Substitutions in a minibinder against a clostridial ribonuclease H1 N-terminal domain-containing protein

A tyrosine on a short strand, whose ring and backbone are both within a binder's reach, marks this site on the target, a ribonuclease H1 N-terminal domain-containing protein from Clostridia.

Target sequence: MTKSKAKKWYAIKDGKGVKNKILTSWTECEKLVKGYPAIYKSFKSEEEAKQYLFQIKDTDIPEVRKIYKKGRECKEKRKSTTKPLNGVRIPNELYEIIEQKANRDNVKIEKLVIEALQMVFE

Starting minibinder, 76 residues: SLLIVQAYLANRLEGPEDMSEDEVESRYDMLDDILYAANEMDDNEAKPKELKSFKKFVKKHHKKFKKLLKKKKAAN

That tyrosine is Tyr40. The binder's first two helices met its strand and a target helix bearing Val64, Ile67 and Tyr68, followed by the basic Lys70, Arg72, Lys75 and Arg78. All structures and binding effects here were computed, not measured. Each round altered the template, meaning the best design so far.

Round 1 changed binder Ser20 to Asp and Glu40 to Asp, and predicted binding was stronger. Position 20, previously without a stable partner, formed a salt bridge with target Lys8. Asp40 stayed against target Cys74 and added a bridge to Lys70. Either charge pair could account for the gain, and both substitutions entered the template.

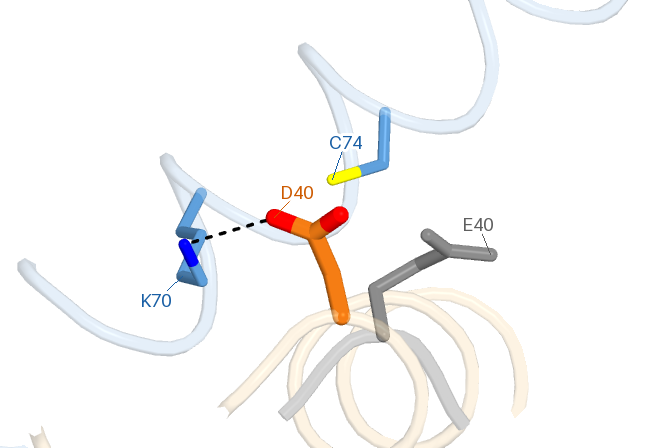
Binder Glu40 to Asp, with the old side chain gray, the new one orange, and target Lys70 and Cys74 blue. The close-ups each come from a single predicted structure, whose polar contacts are dashed; the text follows the consensus of the predictions, so the two can differ.

In round 2, binder Asp18 to Leu and Asp33 to Glu sent computed binding sharply down. Asp18 had only grazed target Lys44, whereas Asp33 had paired with Lys75. The variant could not be placed reliably, so the contacts leave the cause open.

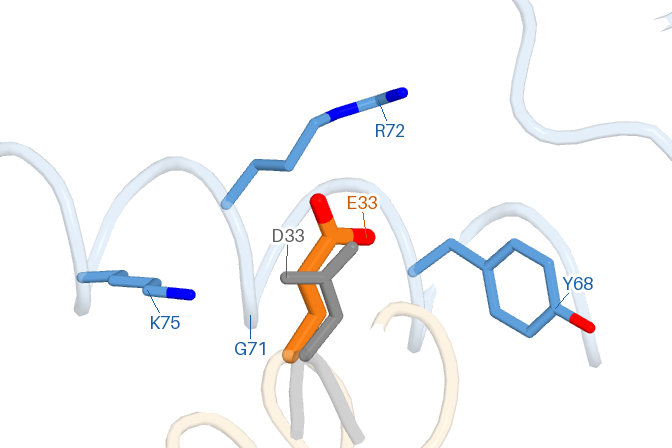
Binder Asp33 to Glu beside target Tyr68, Arg72 and Lys75.

Round 3 combined binder Arg12 to Lys, Tyr36 to Phe, Met41 to Ile and Ser53 to Glu, and predicted affinity decreased greatly. In the template, Arg12 had engaged target Tyr40, while Tyr36 and Met41 lay along the target helix and Ser53 had no regular partner. The interface changes were chemically conservative, yet no dependable binding mode emerged.

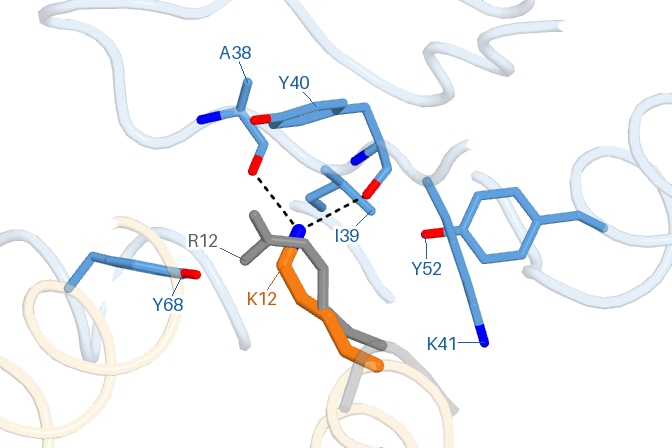
Binder Arg12 to Lys near target Ala38, Tyr40 and Tyr52.

Binder Tyr8 to Phe, Glu23 to Phe, Ala37 to Val and Asp40 to Asn, in round 4, made predicted binding much weaker. The set removed the acids that had paired with target Lys8 and Lys70 and enlarged a side chain facing Ile67. Those are plausible costs, but the complex was too uncertain to tell which mattered.

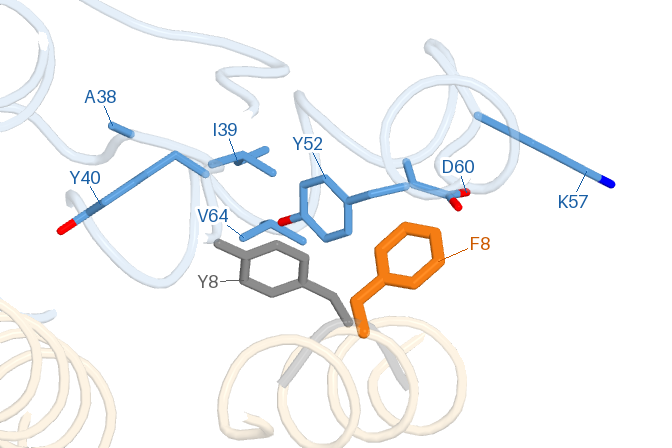
Binder Tyr8 to Phe, overlaid on the earlier pose, near target Ala38, Ile39 and Val64.

Round 5 tried binder Ile4 to Thr, and computed binding was essentially unchanged. The smaller residue lost touch with target Asp60, suggesting that a hydrocarbon against that acid had contributed little. The template stayed as it was.

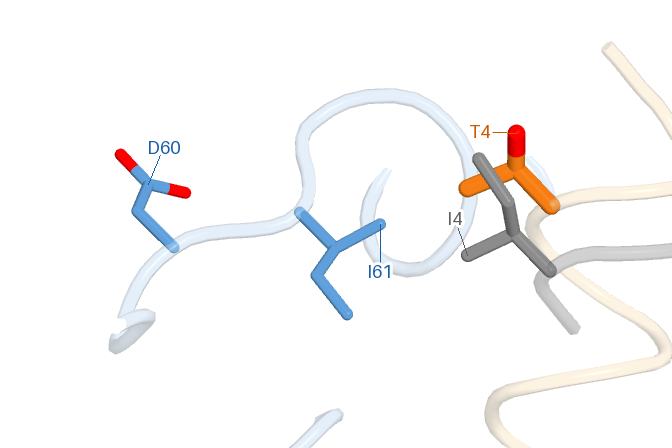
Binder Ile4 to Thr beside target Asp60 and Ile61.

In round 6, binder Val5 to Arg and Asn39 to Tyr were predicted to impair binding. Arg5 gained a salt bridge with target Glu63 but gave up the valine's contact with Val64, while position 39 remained peripheral. An exposed ion pair may have been poor compensation for compact nonpolar packing, though the two substitutions were not separated.

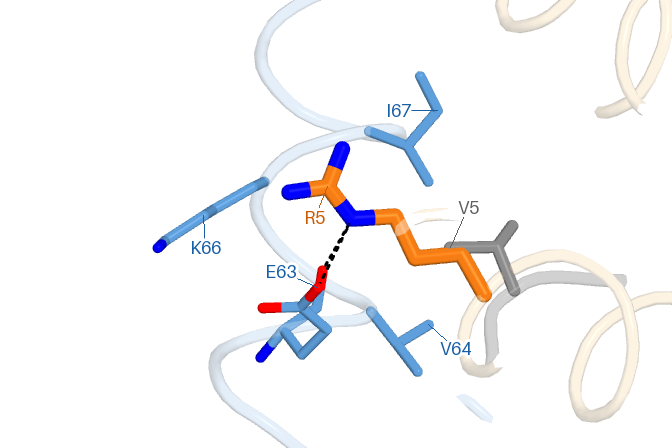
Binder Val5 to Arg among target Glu63, Val64 and Ile67.

Round 7 brought binder Leu2 to Pro, Glu14 to Lys, Asp33 to Phe and Asp40 to Asn, and predicted affinity fell steeply. The replaced acids had paired with target Lys41, Lys75 and Lys70, respectively. No trustworthy arrangement was found, perhaps because the binder no longer complemented this basic surface.

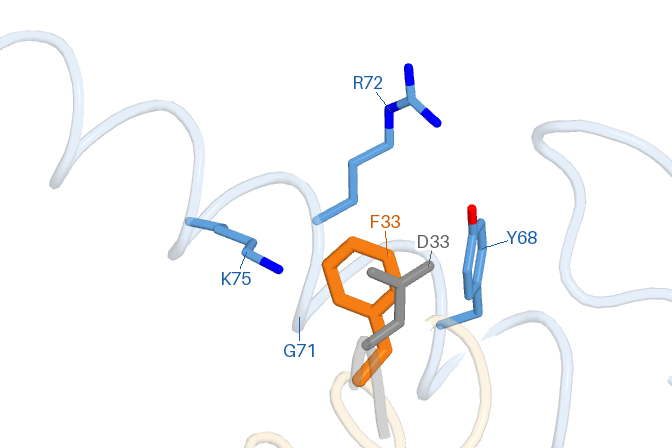
Binder Asp33 to Phe near target Tyr68, Gly71 and Lys75.

With binder Leu2 to Asn, Ile4 to His, Asp22 to Val and Glu45 to Asp in round 8, computed binding went far down. Glu45 had bridged to target Lys70 and Ile4 had met Asp60, while the others were marginal. The variant's placement was unresolved, and these modest contacts do not explain so large a loss.

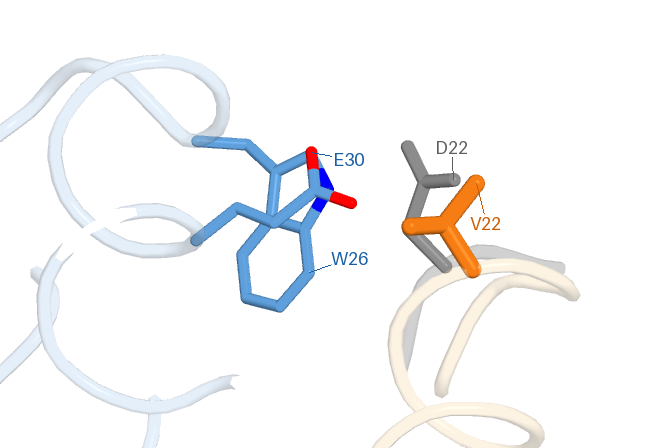
Binder Asp22 to Val beside target Trp26 and Glu30.

Round 9 changed binder Arg12 to Lys, Glu23 to Asp, Leu35 to Phe and Tyr36 to Asp, and predicted binding was weaker. Lys12 kept the hydrogen bond to the backbone of target Tyr40 but no longer lay against that residue, and Asp23 lost the bridge to target Lys8. Asp36 traded packing along the target helix for bridges to Arg78 and Lys108, and Phe35 reached target Asn106 through Lys108. The additions apparently did not repay the losses.

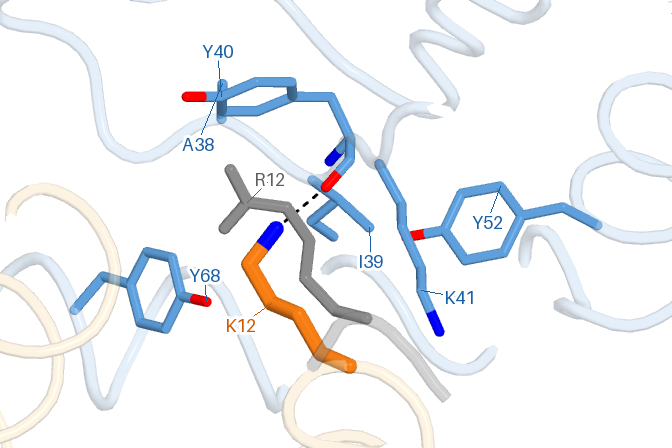
Binder Arg12 to Lys with target Ile39, Tyr40 and Lys41.

In round 10, binder Tyr8 to Phe, Arg12 to Ala, Asp33 to Tyr and Glu45 to Asp increased predicted affinity. Without its hydroxyl, the ring at position 8 lost a hydrogen bond to target Ala38 but added Ile56, Asp60 and Ile61 to its neighbors Ile39 and Val64, a largely nonpolar pocket suited to phenylalanine. Tyr33 exchanged a salt bridge for broad contact with target Tyr68, Gly71, Arg72 and Lys75, where the glycine leaves room for a ring.

Ala12 let go of target Tyr40, whose backbone bonded to binder Arg27 instead, and Asp45 preserved the bridge to target Lys70. Better aromatic packing is a likely explanation, though no substitution was isolated. All four were carried forward.

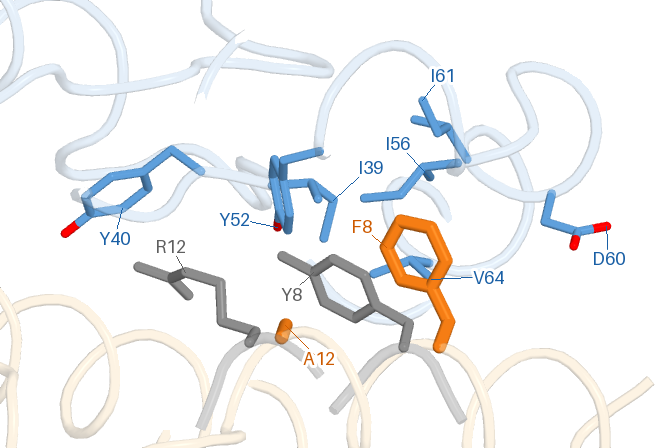
Binder Tyr8 to Phe and Arg12 to Ala near target Ile39, Tyr40, Ile56, Ile61 and Val64.

Round 11 paired binder Met30 to Gln with Met41 to Val, and predicted binding held level. Gln30 remained against target Tyr68 and bonded to the Ala38 backbone, while the shorter Val41 lost target Ile67. The effects may have cancelled, and neither substitution was kept.

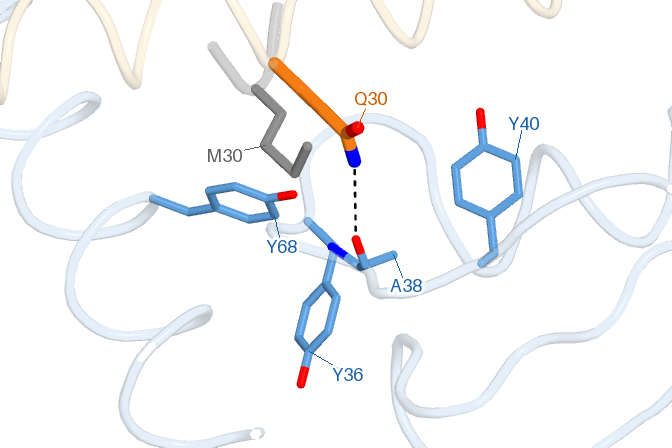
Binder Met30 to Gln near target Ala38 and Tyr68.

Binder Asp22 to Gly and Tyr33 to Asp, in round 12, left computed binding about the same. Gly22 gave up a hydrogen bond to target Trp26. Asp33 covered less of the target helix but recovered the bridge to Lys75, so charge may have stood in for packing here. The template retained Asp22 and Tyr33.

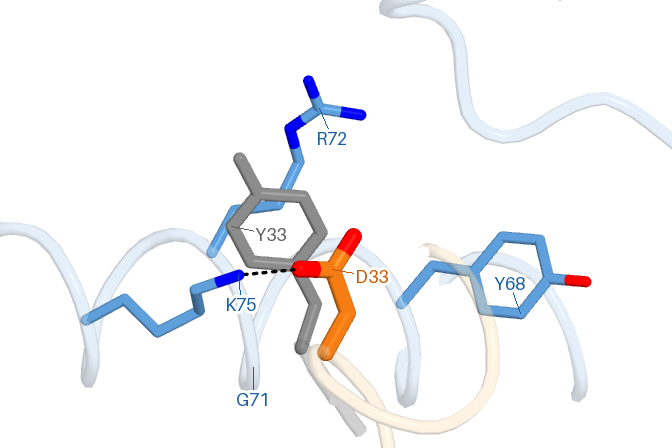
Binder Tyr33 to Asp beside target Tyr68, Gly71, Arg72 and Lys75.

In round 13, binder Ser26 to Asn was predicted to improve binding. Serine had hydrogen-bonded to target Tyr40; the longer amide stayed against that tyrosine and reached the backbone of Ala38. Nearby, binder Asp22 paired with target Lys34, and Glu23 settled against target Tyr40 and Ser42 while losing Lys8. Asparagine probably seated this end of the helix better against the strand, and it joined the template.

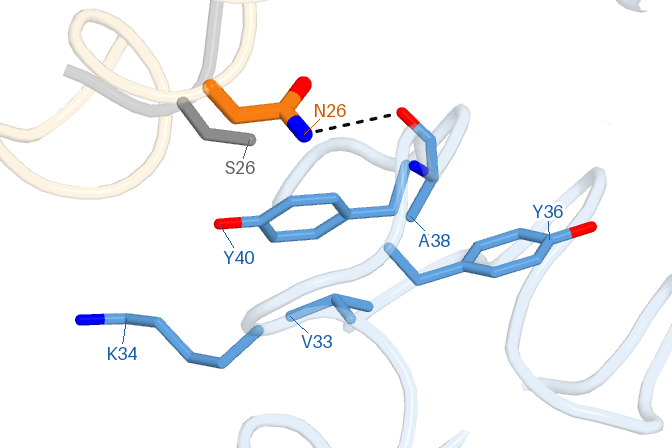
Binder Ser26 to Asn near target Lys34, Ala38 and Tyr40.

Round 14 changed binder Ile4 to Asn and Asn11 to Gln, and computed binding went up. Asn11 had only skimmed the target, but glutamine, one methylene longer, bonded to the Gln55 backbone and lay against Gln55 and Ile56. The backbone of binder Ala12 also bonded to target Tyr52, while Asn4 largely withdrew from target Asp60. The contacts point toward Gln11, though it was not tested alone. Both were kept.

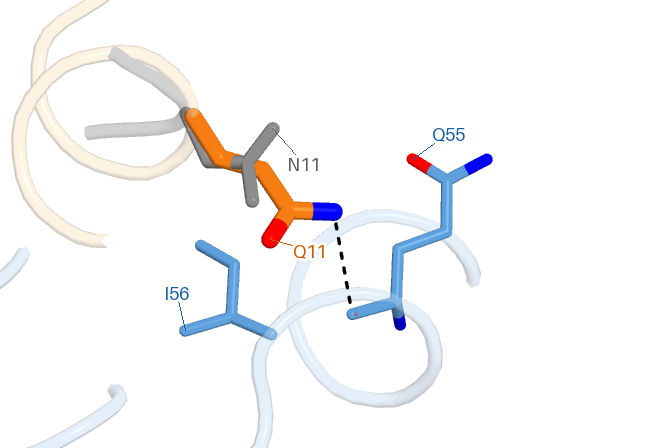
Binder Asn11 to Gln beside target Gln55 and Ile56.

Binder Tyr36 to Asp, in round 15, scarcely moved predicted affinity. The ring's spread over target Gly71, Cys74, Lys75 and Arg78 gave way to salt bridges with Lys75 and Lys108. This basic patch seemed to accept either chemistry, and the template kept its tyrosine.

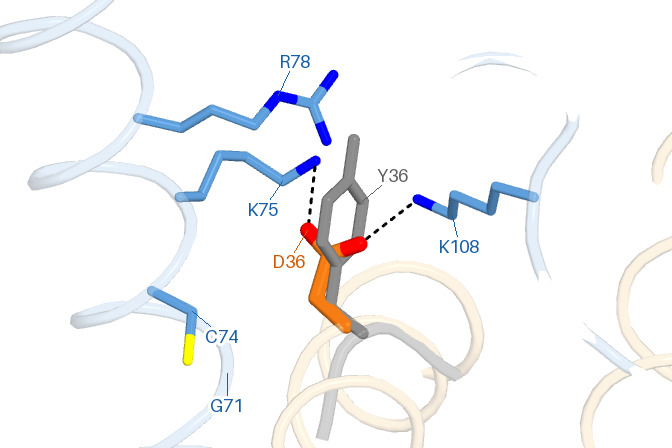
Binder Tyr36 to Asp among target Cys74, Lys75, Arg78 and Lys108.

Round 16 tried binder Ala12 to Lys and Asn26 to Met, and predicted binding was far weaker. Met26 touched target Trp26, Val33, Lys34 and Tyr40 but could not supply the amide's bond to Ala38. Lys12 took up that backbone instead, as the link to target Tyr52 disappeared and binder Gln11 left target Ile56. Disturbing this polar network may have outweighed the added packing.

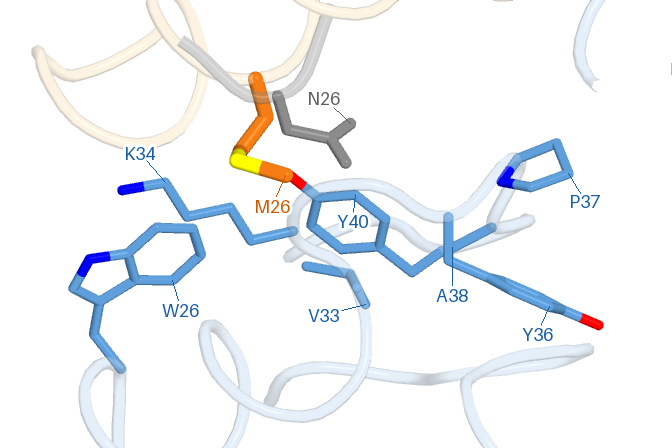
Binder Asn26 to Met near target Trp26, Val33, Lys34 and Tyr40.

In round 17, binder Glu23 to Asp decreased predicted affinity sharply. The shorter acid still met target Tyr40 and the Ser42 side chain but lost the Ser42 backbone, and binder Asn26 lost its bond to target Ala38. With charge unchanged, reach was the likely issue: shortening one anchor may have pulled its neighbor out of register.

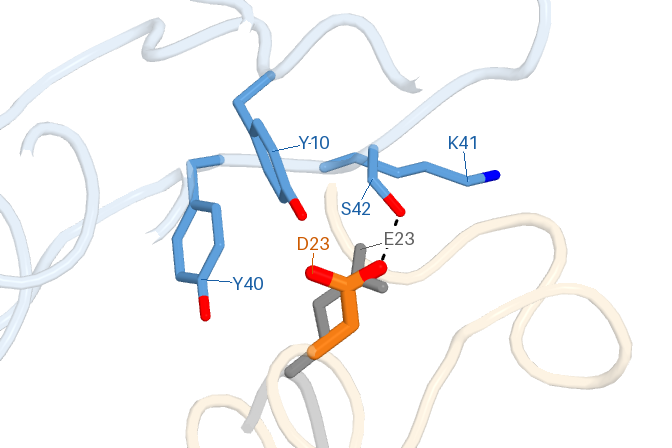
Binder Glu23 to Asp beside target Tyr40 and Ser42.

Round 18 reverted binder Gln11 to Asn and Tyr33 to Asp, which was predicted to impair binding severely. Position 11 left target Gln55 and Ile56 for a backbone hydrogen bond with Lys41, and Asp33 held only target Lys75. The bonds to target Tyr52 and Ala38 also vanished. Asp33 had been tolerated in round 12, which casts suspicion on position 11, although the template and accompanying substitution differed.

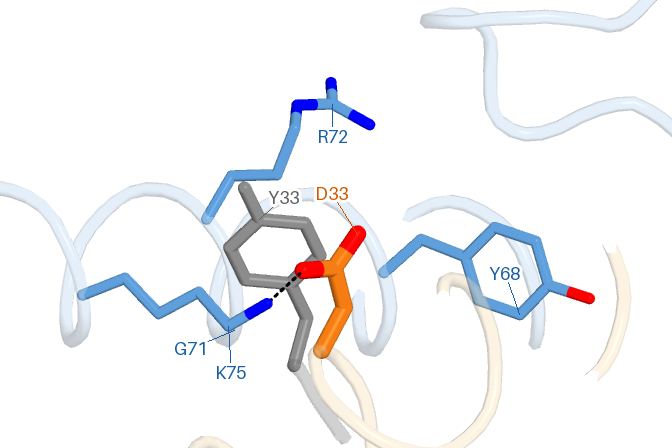
Binder Tyr33 to Asp with target Tyr68, Arg72 and Lys75.

With binder Asp45 to Gln in round 19, computed binding stayed roughly where it was. The loop's salt bridge to target Lys70 was lost, perhaps cheaply because binder Asp40 still paired with that lysine. The substitution was not adopted.

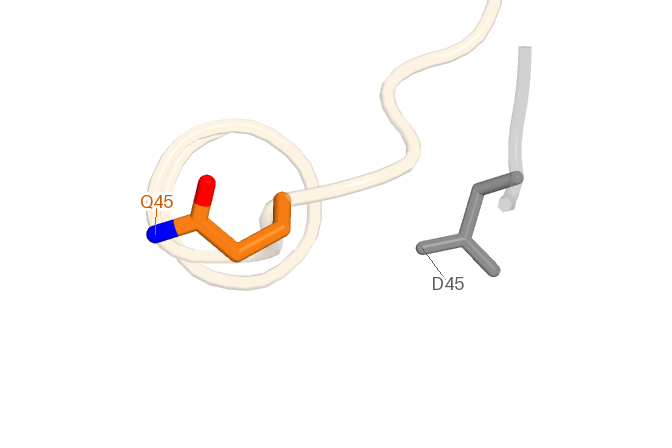
Binder Asp45 to Gln, with the old binder overlaid on the new pose and no target residue near enough to draw.

The best design was the template from round 14, with a confidently modelled interface and far stronger predicted binding than the start. It carried Asn4, Phe8, Gln11, Ala12, Asp20, Asn26, Tyr33, Asp40 and Asp45.

Final sequence: SLLNVQAFLAQALEGPEDMDEDEVENRYDMLDYILYAANDMDDNDAKPKELKSFKKFVKKHHKKFKKLLKKKKAAN

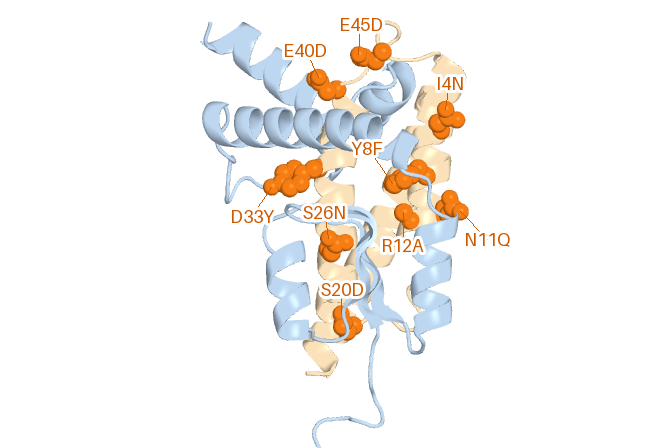
The final complex, with the target pale blue, the binder pale orange and side chains that differ from the start as orange spheres.

On the binder's first helix, the predictions favored compact Val5 against target Val64 and Ile67, Phe8 in the pocket around target Ile39, Ile56 and Ile61, and Gln11 reaching the target's Gln55 backbone, with small Ala12 alongside. Around target Tyr40, they favored polar side chains long enough to bond to backbone: binder Glu23 to Ser42, Asn26 to Ala38 and Arg27 to Tyr40 itself. Glu23 and Asn26 had the firmest support, from single substitutions.

Along the target's basic helix, the predictions accepted tyrosine at binder positions 33 and 36, or aspartate in some settings, and they favored acids at 20 and 40 facing target Lys8 and Lys70. Binder positions 4 and 45 appeared forgiving. The computed results argued against shortening Glu23 and, less directly, against shortening Gln11, putting arginine at 5 or methionine at 26, or removing several lysine-facing acids at once.